User: Here is the target, a bacterial D-alanine--poly(phosphoribitol) ligase subunit 2: MADLSAVITGFIRENFIAGRSDVSIDPDESLIESGIMDSTGVLELVEYLESTFDIKVEDEELVPENLETVNNIITFLRAKGVA
And here is the starting antibody Fv: VH: QVQLQESGAELVRPGASVKLSCKASGYTRTIGEMNWVKQRPGQGLEWIGNIDLFLNKINYNQKFKDKATLTVDKSSNTAYIQLSSPTSEDSAVYYCTRRYGRKVYWGQGTTLTVSA VL: DIQLTQSPALMSASPGEKVTMTCSASSSVSYMYWYQQKPRSSPKPWIYLRPNLVSGVPARFSGSGSGTSYSLTISSMEAEDAATYYCQQMSSVPSTFGGGTKLELK

This is the structural model for those sequences.
Amino acid sequence: MADLSAVITGFIRENFIAGRSDVSIDPDESLIESGIMDSTGVLELVEYLESTFDIKVEDEELVPENLETVNNIITFLRAKGVA
Amino acid sequence: QVQLQESGAELVRPGASVKLSCKASGYTRTIGEMNWVKQRPGQGLEWIGNIDLFLNKINYNQKFKDKATLTVDKSSNTAYIQLSSPTSEDSAVYYCTRRYGRKVYWGQGTTLTVSA
Amino acid sequence: DIQLTQSPALMSASPGEKVTMTCSASSSVSYMYWYQQKPRSSPKPWIYLRPNLVSGVPARFSGSGSGTSYSLTISSMEAEDAATYYCQQMSSVPSTFGGGTKLELK
């Protein structure tokens, strides 16, 4: 079973940091306030989560508490039934 | 496909507050940013500010903080910019833009002329 | 604020010439967008999140760069490419534009 933290962090690096290894991602730090991801990146993140984990993200679930940190995303995925 | 329709050209007197609108159409989630950009004749582009629809946060270029007020009506998908106490320096084309996903969509622009 | 410096401010090219213009940022940015603007027209999105071309943009255009240094290249100048090109960063508030590069047909 893939480590969700590693999967999510990998996606963020590839899509928002251009693969630069000198940028660290703290799993509890806001991806948006740190400048790693902006509001446009939320759409790409949601589309990635839906396709990769075969889930549906409802509009009312599009809130920072679900998606703003790596750990928030992991918690959200688990609530949607992803192990 | 996102499309942005801006309100029509405005001619106002100095000091008369003016409010410009920008209606977004096309299927979109309530995320992304609605931005405003100013361009004076023969001049470059200046970012005025935006509203982040995911964070419900308004960001201003400090230069325009006391000039512009940005609002959005999410139910009608319409963004607004209100310009206080307009002067001739405010005469410009005002563009709304929407950043949604990886792309930025532009309105056609609204020409504001502040008469002397 | 992140300052974007576009160079050159003005350039000319004959049909068929390779054109390269640059956009330098005062600090590292994650996103660079490019716009083409012709007189009396709104800016048109041209390149986003380098190197992606907006749909309908001719394949002779390309974008490259990262960090503080970005460029737009036209492999072979066409008359219709005469325009002003702006870069924009949207990584940091306030978002900023470069001063533009005006490309004229020689």
Where do they meet?

Advisor: The site combines hydrophobic target residues, including Ile32, Val42, Leu43 and Leu62, with polar Ser39 and Thr40 and acidic Asp38, Glu44, Glu50 and Asp59. The heavy CDR loops cover it, with heavy Arg29 forming salt bridges to target Glu50 and Asp59. Numbering runs sequentially along each chain. All structures and outcomes here come from computation, not measurement.

User: What does heavy Thr30Pro do in the first round?

Advisor: Thr30, in CDR-H1, has no consistent target contact. The mutant is a better predicted binder and becomes the baseline. Proline rests against target Asp59 and Leu62, and its ring may also steady the loop.

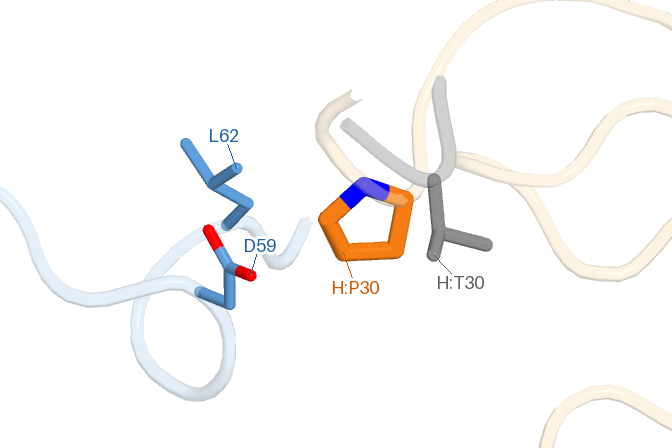
Heavy Thr30Pro with target Asp59 and Leu62, showing the old side chain in gray, the new in orange and target residues in blue. Only one of the repeated predictions is pictured each time, with dashes for its possible hydrogen bonds; the text goes by what most predictions agree on, which may be fewer bonds.

User: What about heavy Arg102Tyr?

Advisor: This CDR-H3 arginine forms a salt bridge with target Glu44. Computed binding goes up, so the mutation joins the baseline. Tyrosine lies against target Thr40, the heavy Gly101 backbone hydrogen-bonds to that threonine, and heavy Ile31 reaches target Ser39. This closer fit apparently outweighs the lost charge pair.

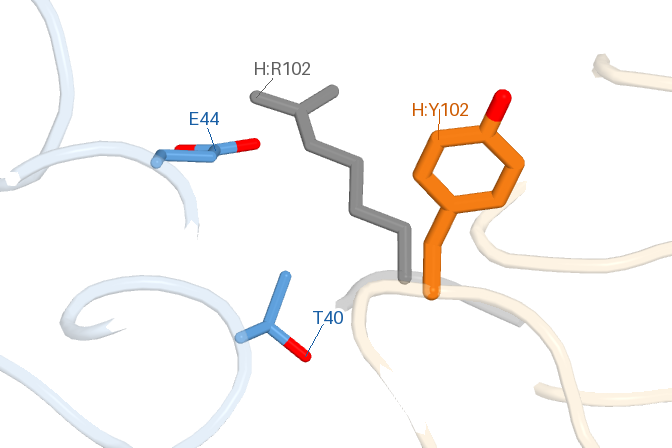
Heavy Arg102Tyr with target Thr40 and Glu44.

User: And heavy Glu33Gln?

Advisor: Glu33, in CDR-H1, hydrogen-bonds to target Ser39. The mutant is predicted to bind worse and is set aside. Glutamine only grazes the serine. Heavy Arg99 gains a salt bridge to target Asp38 but loses its bond to Ser39, and heavy Gly101 loses its bond to Thr40. In this background, the polar network seems to loosen.

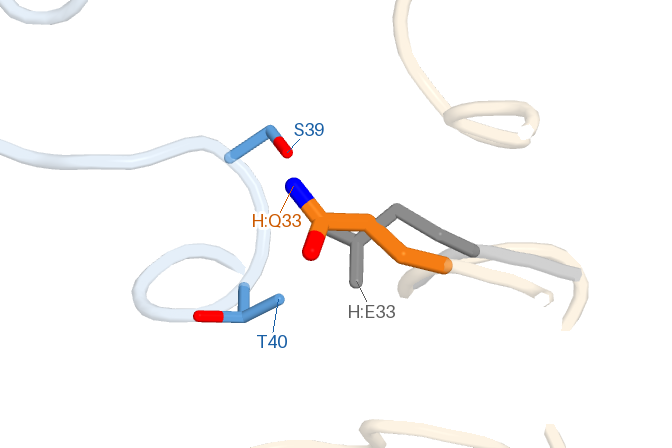
Heavy Glu33Gln with target Ser39 and Thr40.

User: How does heavy Gly32Thr fare?

Advisor: Gly32 sits at the very edge of contact with target Ser39. Computed binding goes down sharply, and the baseline stays. Threonine brushes target Leu43, the antibody shifts, and heavy Ile31 leaves target Ser39 and Val42. There may be no room for a side chain here.

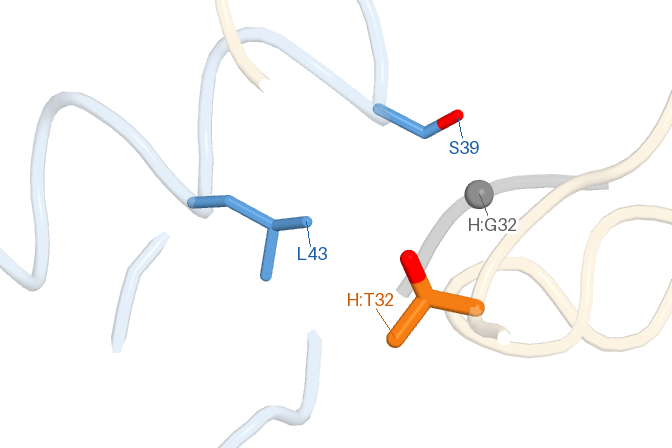
Heavy Gly32Thr with target Ser39 and Leu43.

User: What if heavy Pro30Ser, Gly32Asn and Tyr100Pro come together?

Advisor: Pro30 touches target Asp59 and Leu62, Gly32 skims target Ser39, and Tyr100 lies against target Leu43. The trio is a far poorer predicted binder and is dropped. Serine hydrogen-bonds to Asp59 and asparagine meets Leu43, which proline hardly reaches. The antibody shifts again, displacing heavy Ile31. That fits crowding at heavy position 32, though the mutations' effects cannot be separated.

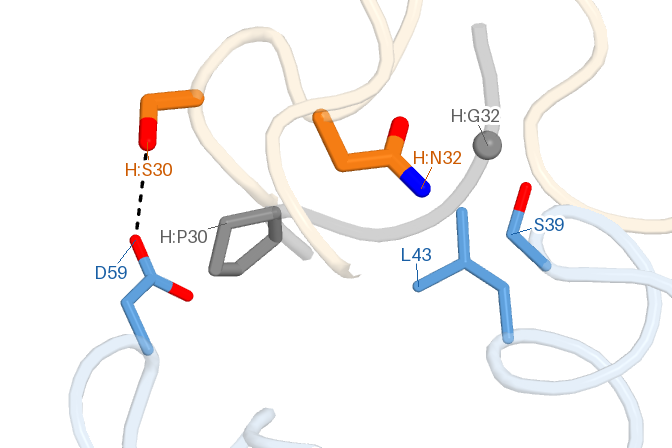
Heavy Pro30Ser and Gly32Asn with target Ser39, Leu43 and Asp59, the old binder laid onto the new pose.

User: How about heavy Arg99Glu, Gly101Ile and Tyr102Gln?

Advisor: Arg99 hydrogen-bonds to target Ser39, while the Gly101 backbone and Tyr102 engage target Thr40. This set is computed to be strongly unfavorable and is not kept. Glutamine still touches Thr40 and isoleucine finds target Leu43, but both hydrogen bonds go, and heavy Ile31 loses much of its packing. Placing glutamate near target Asp38 may add repulsion.

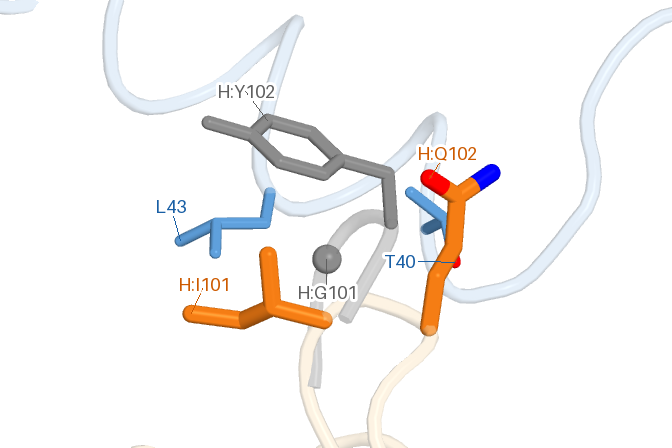
Heavy Gly101Ile and Tyr102Gln with target Thr40 and Leu43.

User: What happens with heavy Phe54Trp?

Advisor: Phe54, in CDR-H2, nestles among target Ile32, Val42, Leu62, Val63, Pro64 and Leu67. The mutant is predicted to bind more weakly, so phenylalanine stays. Tryptophan touches target Ser39 and hydrogen-bonds to the Leu62 backbone, but gives up packing against Leu62 and Leu67. The larger ring probably fits this hydrophobic patch less well.

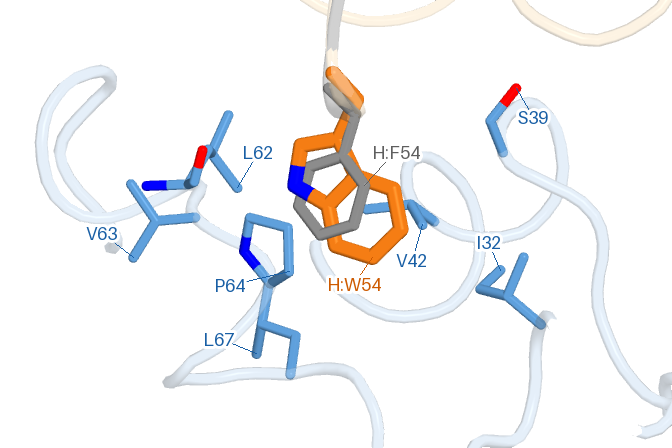
Heavy Phe54Trp with target Ile32, Ser39, Val42, Leu62, Val63, Pro64 and Leu67.

User: And heavy Arg99Lys?

Advisor: Arg99 donates a hydrogen bond to target Ser39. Computed binding goes down, leaving the baseline unchanged. Lysine bonds to target Thr40 instead, and heavy Ile31 loses touch with Ser39. Charge alone seems insufficient; arginine's reach and broad guanidinium group may matter too.

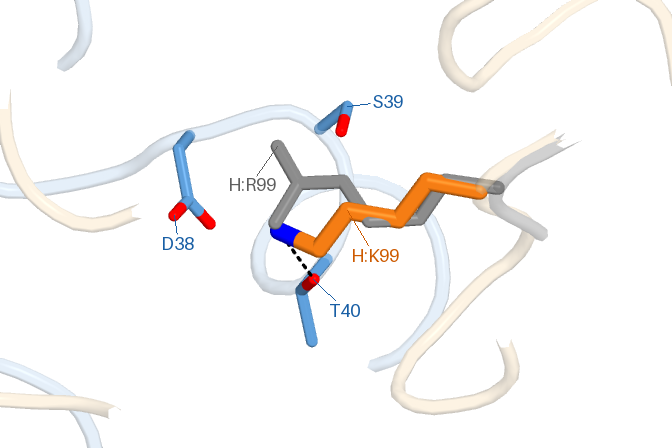
Heavy Arg99Lys with target Asp38, Ser39 and Thr40.

User: What comes of heavy Pro30Phe and Tyr100Ser with light Tyr31Phe?

Advisor: Pro30 meets target Asp59 and Leu62, Tyr100 meets target Leu43, and light Tyr31 hydrogen-bonds to target Asp38. The variant is predicted to bind much worse and is discarded. It has no reliable modelled placement, so contacts cannot explain the result or single out a mutation.

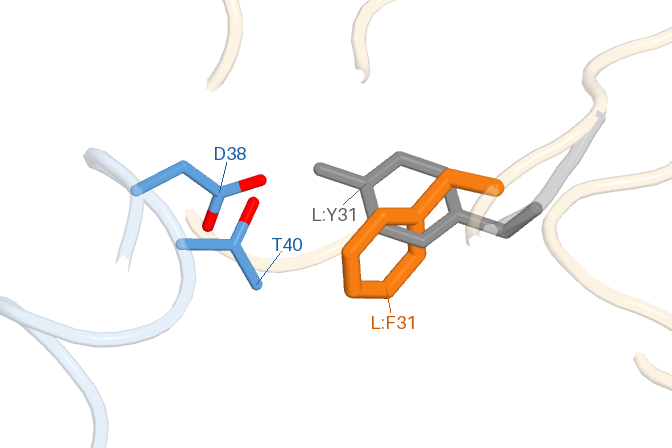
Light Tyr31Phe with target Asp38 and Thr40, the variant laid onto the earlier design's pose.

User: What does heavy Ile31Leu do?

Advisor: Ile31 fits against target Ser39, Val42, Leu43 and Leu62. The swap is computed to be unfavorable, and isoleucine is retained. Leucine keeps the hydrophobic partners but misses Ser39, as does heavy Arg99 now. Since the two residues are isomers, shape is the likely difference.

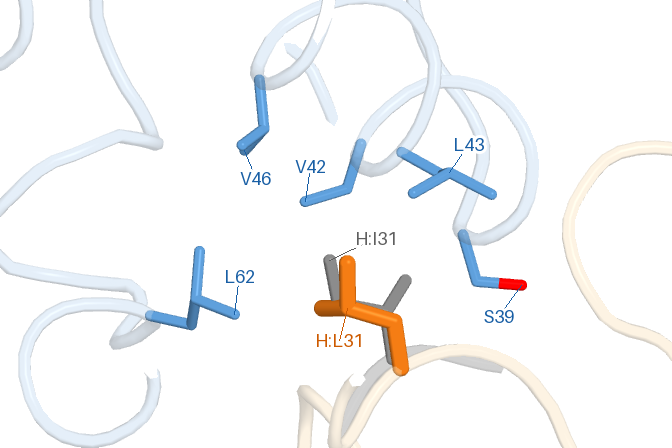
Heavy Ile31Leu with target Ser39, Val42, Leu43, Val46 and Leu62.

User: What about heavy Tyr27Phe and Glu33Gln with light Met90Phe?

Advisor: Tyr27 hydrogen-bonds to target Asp59, Glu33 to target Ser39, and light Met90 has no lasting target contact. The combination is predicted to bind more tightly and becomes the baseline. Phe27 lets go of Asp59, and light Phe90 brushes target Asp38. This time Gln33 bonds to Ser39 and touches target Thr40. Heavy Asp52 replaces heavy Arg99 at Ser39, while Arg99 pairs with Asp38. Glu33Gln alone is unfavorable in the predictions, so the gain presumably depends on one or both accompanying mutations.

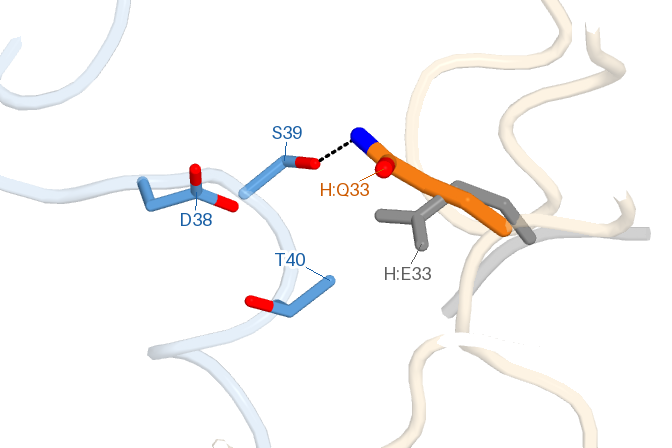
Heavy Glu33Gln with target Asp38, Ser39 and Thr40.

User: And heavy Ile31Ala?

Advisor: Ile31 now contacts target Val42, Leu43 and Leu62. The mutant is a poorer predicted binder and is not adopted. Alanine reaches only Leu43, probably leaving a gap that new contacts from heavy Tyr102 to target Phe16 and Glu44 do not offset.

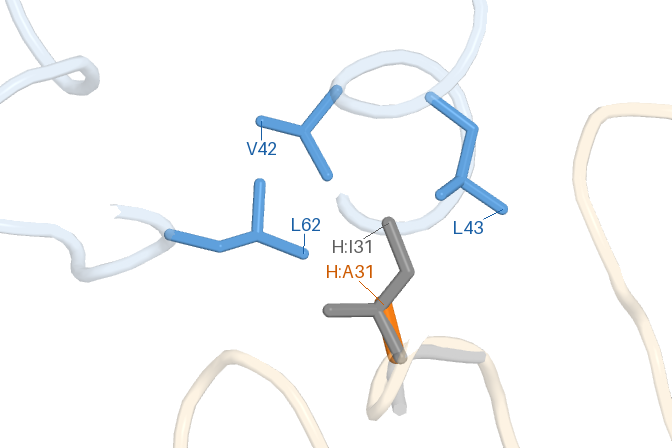
Heavy Ile31Ala with target Val42, Leu43 and Leu62.

User: How does heavy Asp52Thr fare?

Advisor: Asp52, in CDR-H2, hydrogen-bonds to target Ser39. Computed binding goes down steeply, so aspartate remains. No dependable arrangement of the complex emerges, which leaves the cause uncertain, but threonine may be unable to replace the carboxylate as a hydrogen-bond acceptor.

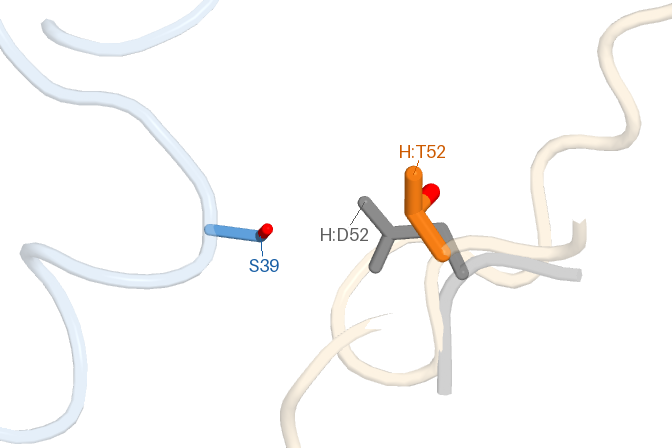
Heavy Asp52Thr with target Ser39.

User: What about heavy Thr28Pro, Ile31Tyr and Tyr100Phe?

Advisor: Thr28 grazes target Asp59, Ile31 sits against target Val42, Leu43 and Leu62, and Tyr100 shares Leu43. The variant is predicted to bind far more weakly and is left behind. Proline makes no consistent contact, and Phe100 keeps Leu43. Heavy Tyr31 bonds to the Asp59 backbone but loses Val42, while heavy Phe54 loses target Leu67. Excess bulk at heavy position 31 is plausible, though not isolated.

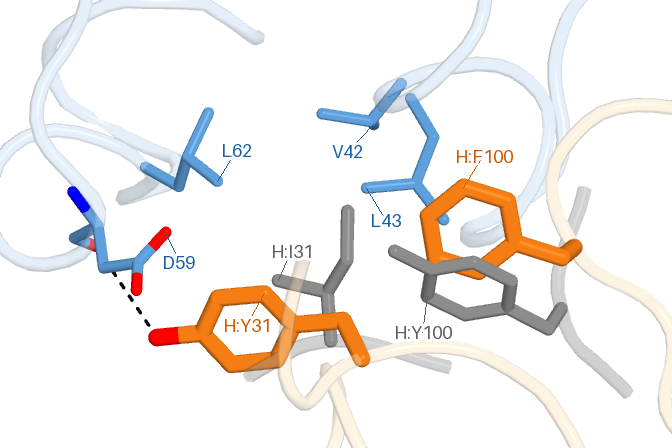
Heavy Ile31Tyr and Tyr100Phe with target Val42, Leu43, Asp59 and Leu62.

User: And heavy Arg29Phe, Ile31Met and Phe54Glu?

Advisor: Arg29 pairs with target Glu50 and Asp59 and bonds to the target Val57 backbone, while Ile31 and Phe54 cover the hydrophobic patch. The set is computed to be highly unfavorable, and the baseline stands. The complex cannot be modelled with confidence. Removing salt bridges and putting a charge against nonpolar residues could both contribute.

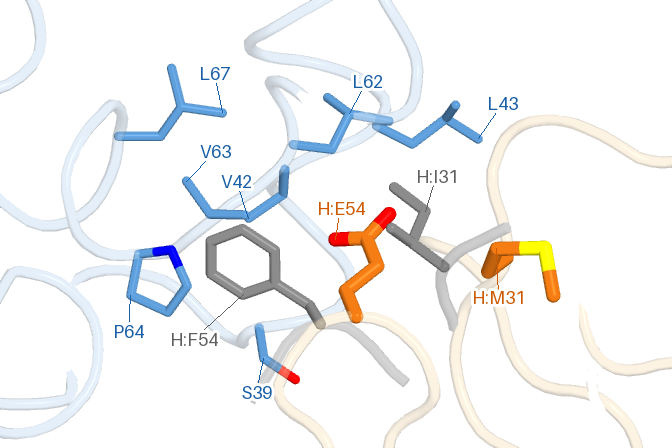
Heavy Phe54Glu and Ile31Met with target Ser39, Val42, Leu43, Leu62, Val63, Pro64 and Leu67, the variant laid onto the earlier design's pose.

User: Which design comes out best?

Advisor: The one carrying heavy Tyr27Phe, Thr30Pro, Glu33Gln and Arg102Tyr with light Met90Phe. It is predicted to bind far better than the start, with a confidently modelled interface.
Its sequence is: VH: QVQLQESGAELVRPGASVKLSCKASGFTRPIGQMNWVKQRPGQGLEWIGNIDLFLNKINYNQKFKDKATLTVDKSSNTAYIQLSSPTSEDSAVYYCTRRYGYKVYWGQGTTLTVSA VL: DIQLTQSPALMSASPGEKVTMTCSASSSVSYMYWYQQKPRSSPKPWIYLRPNLVSGVPARFSGSGSGTSYSLTISSMEAEDAATYYCQQFSSVPSTFGGGTKLELK

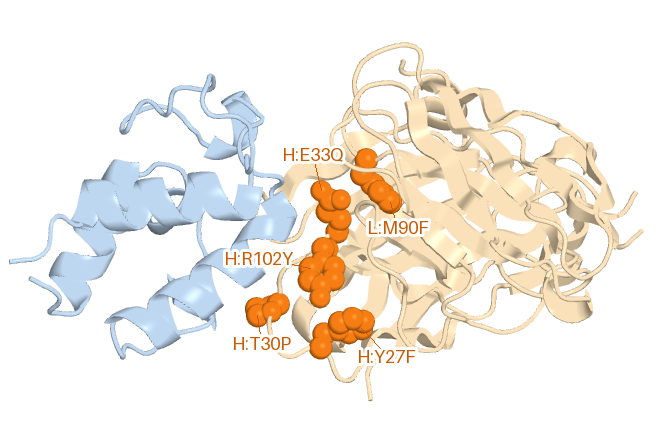
The whole final complex, with the target in pale blue, the binder in pale orange and side chains that differ from the start as orange spheres.

User: So what does this target want from a binder?

Advisor: The predictions favor closely fitted hydrophobic side chains on the patch around target Val42, Leu43 and Leu62: isoleucine at heavy 31 and phenylalanine at heavy 54, with proline at heavy 30 beside target Asp59. Around target Asp38, Ser39 and Thr40, they favor a polar network of heavy Asp52, Arg99 and the Gly101 backbone, joined by Gln33 only alongside its companion mutations. Heavy Arg29 bridges target Glu50 and Asp59, and heavy Tyr100 covers Leu43, though neither is changed alone. Tyrosine is preferred to arginine at heavy 102, so not every salt bridge is worth keeping.

The predictions argue against adding a side chain at heavy 32, resizing or reshaping heavy 31 and 54, and replacing heavy Asp52 or Arg99, even with a residue of similar size or charge.